The target is the bacterial ribonuclease VapC.

Target sequence: MRQGEAVFVDSGAWIALALSRDPLHERAREHWEILEEAGGRLHTSIPVVLETFTFLERNAHRDVALAWKESIYGRVPVKVLPCELRDLAQSWDYFRRKDLHKLSAVDATSFAIMKRARIRVAFTFDHHFAAVGFRLVG

Starting antibody Fv, numbered sequentially along each chain: VH: QVQLVQSGAEVKKPGASVKVSCKAFGYTFTRYNIHWVRQAPGQGLEWVGWINPYSGKTRYAQKFQGRVTMTRDTSISTAYMELSRLRSDDTAVYYCARDGNEFFLIVFDYWGQGTMVTVSS VL: DIQMTQSPSSVSASVGDRVTIACQASQSVFEYLNWYQQRPGKAPQLLIYKASTLHSGVPSRFSGSGSGTDFTLTINSLQPEDFATYYCQQGFTEPVTFGGGTKLEIK

Predicted starting complex, target first:
């Protein structure tokens, strides 16, 4: 990972960071330290925020989900990118790929948003990002 | 080495304003929020609020809403806290502190040396 | 708002003693609890974050434990430099709140 590089954070990474009992928690902390040392410029998207909040609310505690949302509101140095109609339109192309089994619509929007924003690195534990050609943190 | 260096002590009259500065060294200023915490003489610690130096976004404790303004100048890695309409119970040491941003935990990993603000008639 | 209650408010102890300080939250803060040391005339310094993790450079005689609402700071084999005031702080939700402090004095 190059110094000052833009990085996209997906829902699995946010969940792993937020929940100390998540099996990937320690790996997520290690990757976070890599990002901090490299001066990584963090990005995420509105679809990822909604997916992460819903997961935390249903699977952890409403108070945990609200605390995480307040972090994204301004505490964490992350830029929240919109999902525009053109991103959604481009996202459907990924569902024509036969090798992307169990691809979620949110992941497909992430790929479209990353391409539009010229973000080449993902902080994720989802191998779909690598399959599409993005580099992973870690 | 991470270091936060604050401006010097201030003596003010009731009704005046004070602006305290906090200059950051040894890290990328825009990557960590700066919180302000005060301590009245012989008392505990009271949170005032934070500023995100990247966006300029702020959050203030309700007690200070309408009287406090937090700003920053990213070109000199400096955060500011201005408190207006001062009264005697605002007499305190004012600290800036860096939010360590650990695991979505609000934690203050480095503190400034403090700025004594005395409000007396 | 989450109220943080520390006990005792003060303790007198000798070098070499083991000291335990308690902190109680009015509602669960899970593991998001930090401890600070403040020497007279100085700014607070982070000792322990996330209930039990020592901050860089903090001696191993300091330890933290607990989760939810009940937390403990333990100092084993007290040293002269440990005489200070100790504060707990919940870092789970805003507004950020601190315990009232525990002053540790030499006997």
């Amino acid at each position: 990972m190059r110094q000052g590089e833009a990085v996209f954070v997906d829902s699995g990474a946010w969940i792993a960071l937020a929940l100390s009992r998540d099996p990937l928690h320690e790996r997520a902390r290690e990757h976070w330290e890599i990002l901090e040392e490299a001066g990584g410029r963090l990005h995420t998207s509105i679809p990822v925020v909604l997916e992460t909040f819903t997961f935390l609310e249903r699977n952890a505690h409403r108070d945990v989900a609200l605390a995480w949302k307040e972090s994204i509101y301004g505490r964490v140095p992350v830029k929240v990118l919109p999902c525009e109609l053109r991103d959604l339109a481009q996202s459907w192309d990924y569902f024509r790929r036969k090798d992307l089994h169990k691809l979620s619509a949110v992941d497909a929007t992430s790929f479209a948003i990353m391409k539009r924003a010229r973000i080449r690195v993902a902080f994720t534990f989802d191998h779909h990002f690598a399959a599409v050609g993005f580099r992973l943190v870690g | 080495q991470v270091q936060l260096v604050q401006s010097g002590a201030e003596v003010k009259k009731p009704g005046a304003s004070v602006k305290v500065s906090c200059k950051a060294f040894g890290y990328t200023f825009t990557r960590y929020n700066i919180h302000w915490v005060r301590q009245a003489p012989g008392q505990g610690l009271e949170w005032v609020g934070w500023i995100n130096p990247y966006s300029g976004k702020t959050r203030y404790a309700q007690k200070f809403q309408g009287r406090v303004t937090m700003t920053r100048d990213t070109s000199i890695s400096t955060a500011y806290m201005e408190l207006s309409r001062l009264r005697s119970d605002d007499t305190a040491v004012y600290y800036c502190a860096r939010d360590g941003n650990e695991f979505f935990l609000i934690v203050f990993d480095y503190w400034g040396q403090g700025t004594m603000v005395t409000v007396s008639s | 708002d989450i109220q943080m209650t520390q006990s005792p408010s003060s303790v007198s102890a000798s070098v070499g003693d083991r000291v335990t300080i308690a902190c109680q939250a009015s509602q669960s803060v899970f593991e998001y609890l930090n401890w600070y040391q403040q020497r007279p005339g100085k700014a607070p310094q982070l000792l322990i974050y996330k209930a039990s993790t020592l901050h860089s450079g903090v001696p191993s005689r300091f330890s933290g434990s607990g989760s939810g609402t009940d937390f403990t700071l333990t100092i084993n084999s007290l040293q002269p430099e440990d005489f200070a005031t100790y504060y707990c702080q919940q870092g789970f939700t805003e507004p950020v709140t601190f315990g009232g402090g525990t002053k540790l004095e030499i006997k």

All structures and outcomes here are computed rather than measured, so real binding may differ.

## VL Y32→I

In the starting design, which is the first template, VL Y32 of CDR-L1 hydrogen-bonds to the backbone of target A18. The calculation disfavors isoleucine here, and the template is unchanged. The variant cannot be placed reliably on the target. Isoleucine has neither the hydroxyl nor the reach of tyrosine, so loss of the backbone bond is a plausible cause.

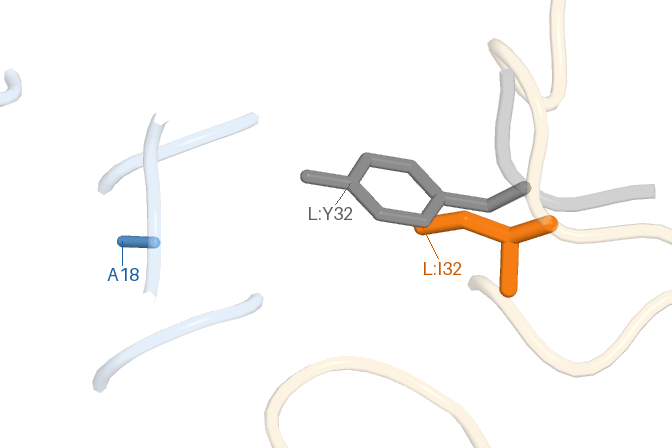
VL Y32→I beside target A18, with the old side chain in gray, the new one in orange and the target in blue. Each close-up shows one of several predicted models, with close polar atoms joined by dashes; the description keeps to bonds found in a majority of the models.

## VH L105→W

VH L105, in CDR-H3, uses its backbone to hydrogen-bond with target R75. The mutation to tryptophan comes out about even and is not kept. The bond survives, the indole rests against target H25, and the VH F104 backbone also bonds to R75, while VH R31 loses its packing against target G39. These gains and losses may offset one another.

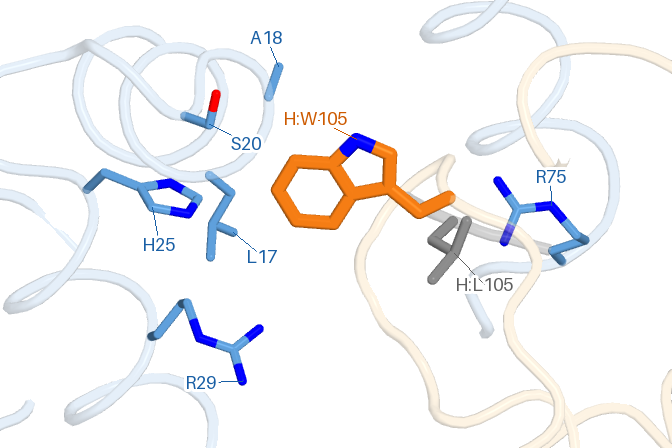
VH L105→W among target residues including H25, R29 and R75.

## VH T30→Y

This mutation puts tyrosine at a CDR-H1 position where threonine has no consistent contact with the target. The calculation is indifferent, and threonine stays. Tyrosine bonds to the backbone of target G39 and lies against target R41. Contacts at the edge of an interface may be too exposed to water to add much.

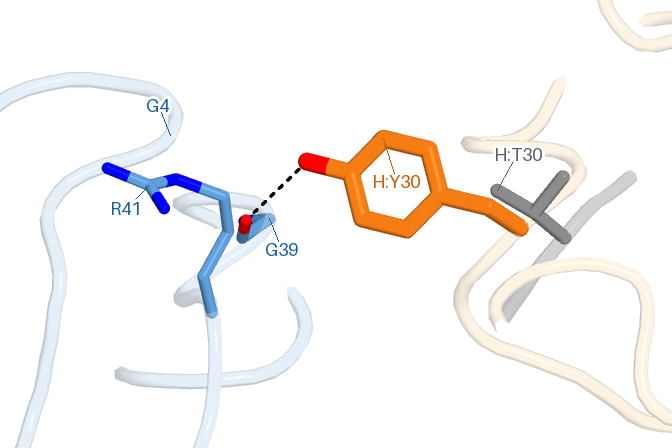
VH T30→Y with target G4, G39 and R41.

## VH F103→Y

VH F103 in CDR-H3 only grazes target L17 in the template. Adding a hydroxyl to make tyrosine is disfavored, so phenylalanine is retained. No dependable model of the complex emerges. The nearby target surface is largely hydrophobic, and one possible explanation is the cost of burying a polar group there without a partner.

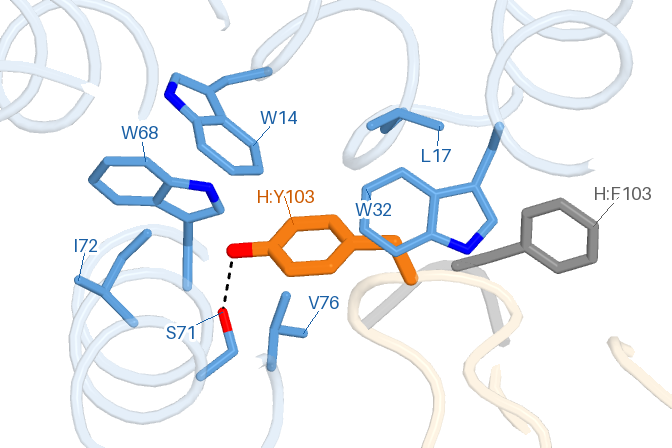
VH F103→Y near target residues including W14, L17, W32 and W68.

## VH N33→A

VH N33 in CDR-H1 hydrogen-bonds to the backbone of target G74 and R75 and also leans on R75. Trimming it to alanine is strongly favored by the calculation, and this variant becomes the template.

Alanine still touches R75. In CDR-H2, VH N52 now meets target R75 and bonds to the backbone of target V76, while VH Y54 reaches target P77. The smaller residue probably lets this target loop settle more closely against VH, which would outweigh the hydrogen bonds given up.

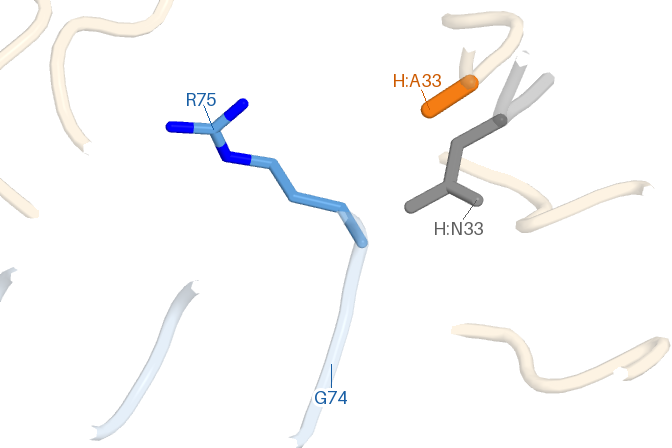
VH N33→A next to target G74 and R75.

## VH Y54→A

The ring of VH Y54 lies against target P77 in the new template. Replacing it with alanine makes little difference, and the mutation is not carried forward. Alanine scarcely reaches P77, and the bond from VH N52 to target V76 disappears. Neither contact appears essential, even though both arrived with VH N33→A.

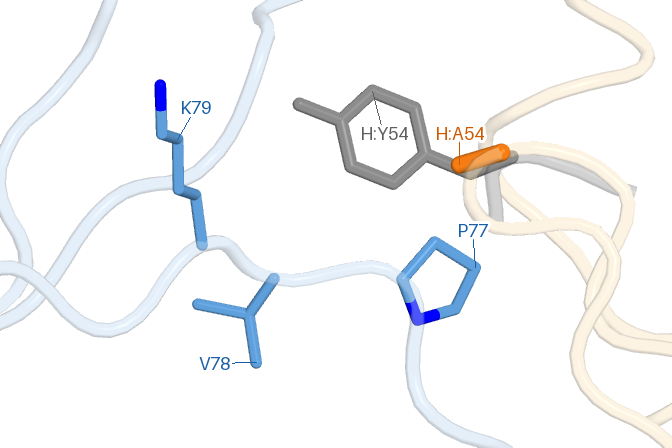
VH Y54→A with target P77, V78 and K79.

## VL F92→Y

VL F92 in CDR-L3 sits against D63, V64 and A67 on a target helix. Tyrosine is disfavored, and the template keeps phenylalanine. The new residue has no stable contact with the target, and the effects extend to VH: the CDR-H3 backbone gains bonds to target S71 and R75, while contacts with target W32, E36 and V76 are lost. The hydroxyl may fit poorly against the helix and shift the whole Fv.

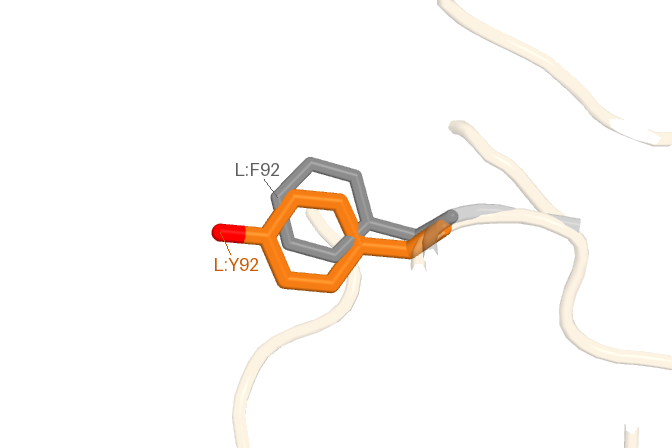
VL F92→Y, with the old binder laid onto the new pose and no target residue near enough to draw.

## VH F103→I

In the current template, VH F103 nestles among target W14, L17, W32 and V76, and its backbone bonds to target R75. The calculation has no clear preference for isoleucine, so F103 remains.

Isoleucine contacts target W14, W32, W68 and V76, with backbone bonds to target S71 and R75. Among other shifts, VH Y32 loses contact with target E36. Together with the tyrosine variant, this suggests that the patch needs a nonpolar side chain more than an aromatic one.

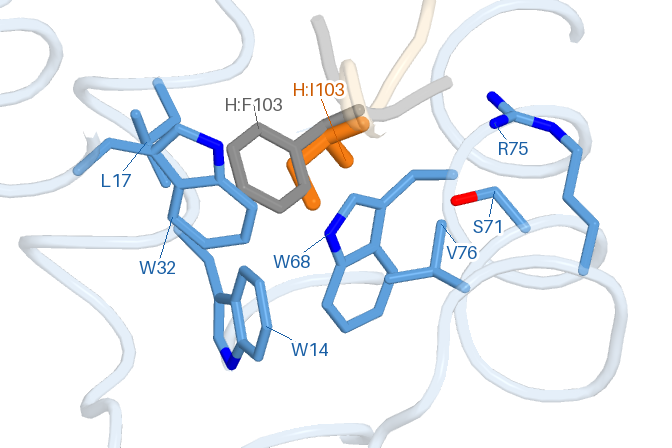
VH F103→I among target residues including W14, L17, W32, W68 and V76.

## VL Y49→Q

The framework residue VL Y49 hydrogen-bonds to target R29. A glutamine here is neither favored nor disfavored, and the template stands. The shorter side chain makes only marginal contact with R29, which suggests that the original bond contributes little.

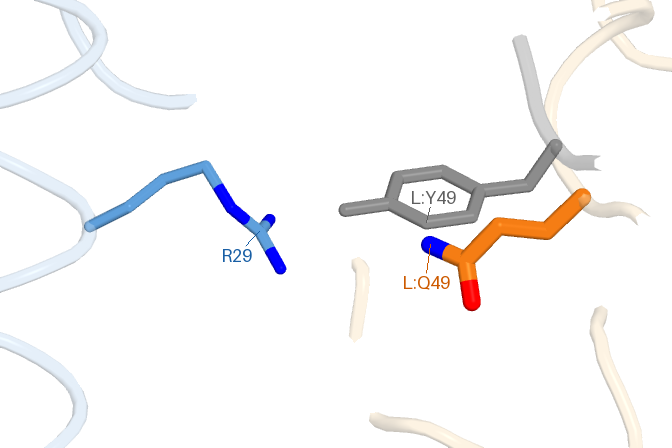
VL Y49→Q beside target R29.

## VH A33→W

VH A33 tucks its methyl group against target R75. The calculation strongly disfavors tryptophan at this position, and alanine is kept. The variant has no trustworthy predicted pose. An indole probably leaves no room for the target loop around R75, consistent with the order of preference here: alanine, then asparagine or tryptophan well behind.

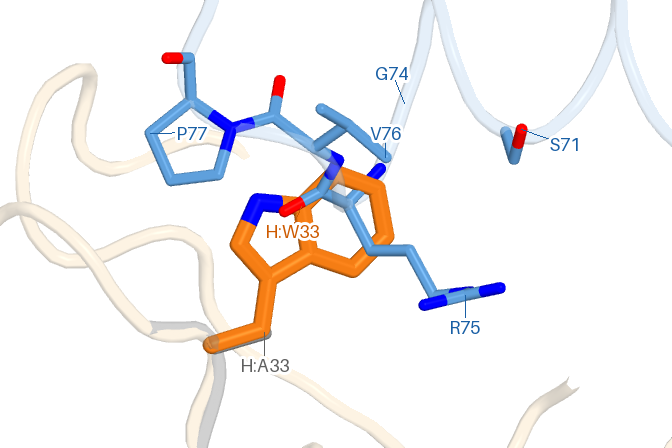
VH A33→W laid onto the template's pose, with target S71, G74, R75, V76 and P77.

## VH L105→D

This variant places aspartate at VH L105, whose backbone bonds to target R75. The result is essentially unchanged, and leucine stays. Aspartate only brushes R75 and forms no salt bridge, and VH F104 loses contact with target A67. Since both tryptophan and aspartate are tolerated, the side chain at this position seems to matter little.

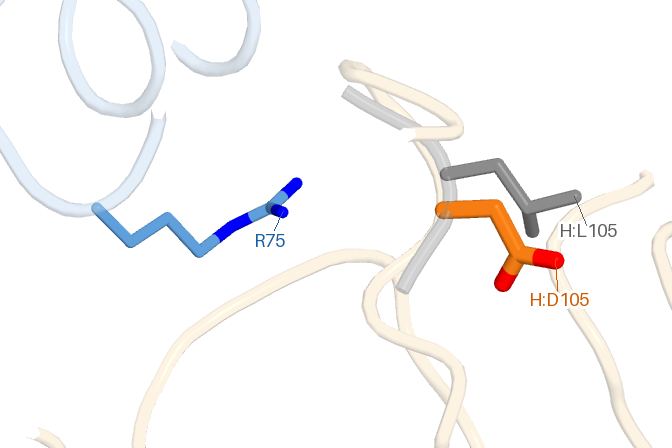
VH L105→D beside target R75.

## VH F104→V

VH F104 in CDR-H3 spans target A18, V64, A67 and W68, with a backbone bond to target R75. Valine is favored by the calculation and joins VH A33 in the template.

It retains the contacts with A67 and W68 and the backbone bond. VH F103 now reaches target I72 and the VH E102 backbone bonds to R75, although VH N52 loses contacts with target R75 and V76, and VH N101 leaves target W32. A compact, beta-branched residue may help CDR-H3 seat its neighbor F103 in the hydrophobic patch.

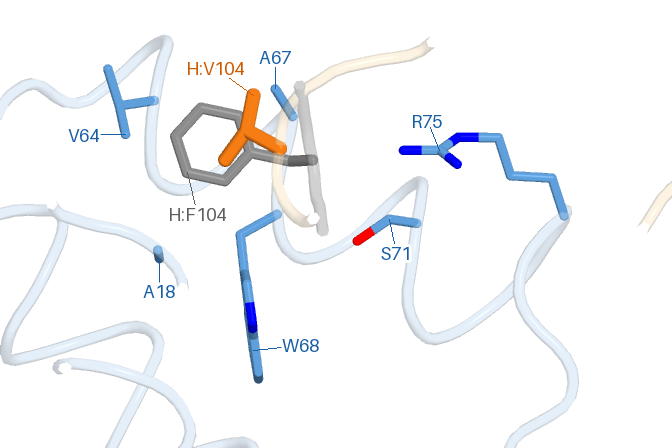
VH F104→V with target A18, V64, A67, W68, S71 and R75.

## VH Y32→H

VH Y32 in CDR-H1 hydrogen-bonds to target E36. The calculation favors histidine, making this variant the new template. Histidine keeps the hydrogen bond and also presses against E36. VH R98 gains a salt bridge to the same glutamate and VH N101 returns to target W32, while the backbone bond from VH E102 to target R75 is lost. The smaller ring plausibly makes room for E36 to engage both H32 and R98 of VH.

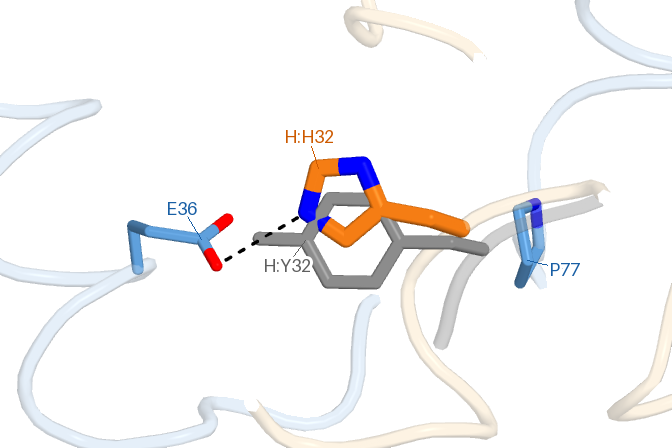
VH Y32→H with target E36 and P77.

## VH N52→R

VH N52 in CDR-H2 bonds to the backbone of target G74 and touches target P77. The arginine variant is disfavored and set aside. Arginine preserves the G74 bond but lies against target R75 instead of P77. New hydrogen bonds form elsewhere, to target H25, S71 and R75, yet VH Y54 comes off P77 and VH N101 comes off target W32. A long, positive side chain beside a target arginine probably disturbs the fit through bulk, charge or both.

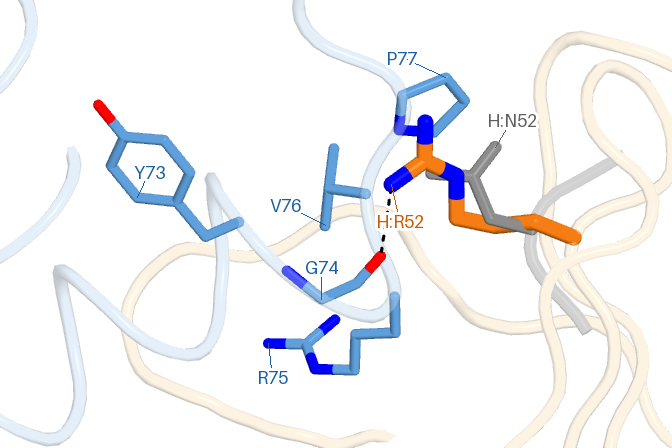
VH N52→R along the target stretch from Y73 to P77.

## VH I106→L

VH I106 in CDR-H3 flanks target R75. Its isomer leucine fares about equally and is not adopted. Leucine makes the same contact, while VH N52 gains packing against R75 and VH D99 loses it. Either branching pattern seems able to cover the arginine.

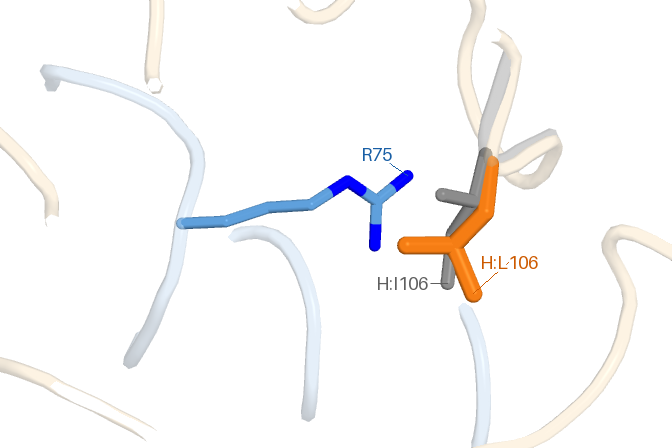
VH I106→L against target R75.

## VH E102→D

VH E102 in CDR-H3 forms a salt bridge with target R29. Shortening it to aspartate is neutral in the calculation, so glutamate remains. Aspartate gives up the bridge and bonds through its backbone to target R75. The bridge from VH R98 to target E36 also goes, and VH F103 and V104 exchange some contacts along the target helix. The contacts do not clearly explain why these losses cost so little.

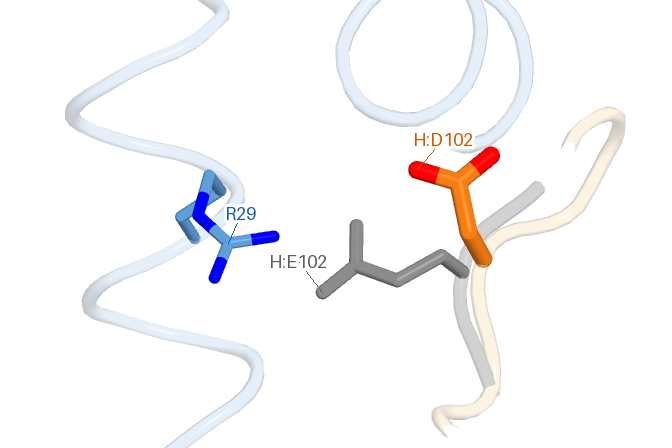
VH E102→D near target R29.

## Overall best design

The best design carries VH N33→A, VH F104→V and VH Y32→H, with VL unchanged. The calculation strongly favors it over the start and predicts its interface with confidence.

Final sequence: VH: QVQLVQSGAEVKKPGASVKVSCKAFGYTFTRHAIHWVRQAPGQGLEWVGWINPYSGKTRYAQKFQGRVTMTRDTSISTAYMELSRLRSDDTAVYYCARDGNEFVLIVFDYWGQGTMVTVSS VL: DIQMTQSPSSVSASVGDRVTIACQASQSVFEYLNWYQQRPGKAPQLLIYKASTLHSGVPSRFSGSGSGTDFTLTINSLQPEDFATYYCQQGFTEPVTFGGGTKLEIK

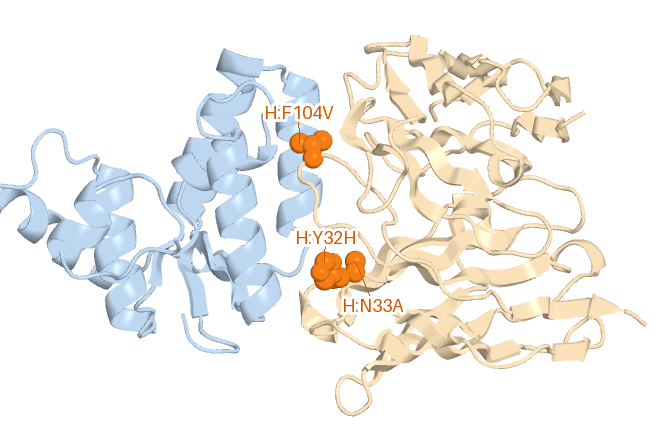
The final complex, with the target in pale blue, the binder in pale orange and the side chains that differ from the start as orange spheres.

## What the predictions favor

The predictions favor a close fit around the target loop from G74 to P77. VH 33 needs a very small side chain, and VH 52 does better with asparagine than arginine. Target R75 is surrounded by VH W50, an aliphatic residue at VH 106 and a salt bridge from VH D99.

The hydrophobic patch around target W14, W32 and W68 suits phenylalanine or isoleucine at VH 103, with valine preferred to phenylalanine at VH 104. Target E36 is well matched by histidine at VH 32, supported by VH R31 and R98. On VL, the predictions favor keeping Y32, and keeping F92 against target D63, V64 and A67.

The changes to avoid are bulk at VH 33, arginine at VH 52, an added hydroxyl at VH 103 or VL 92, and isoleucine at VL 32. The mutations tried at VH 30, 54, 102 and 105 and at VL 49 change little. Overall, predicted binding seems to depend more on how well the central residues fit than on extra contacts around the edge.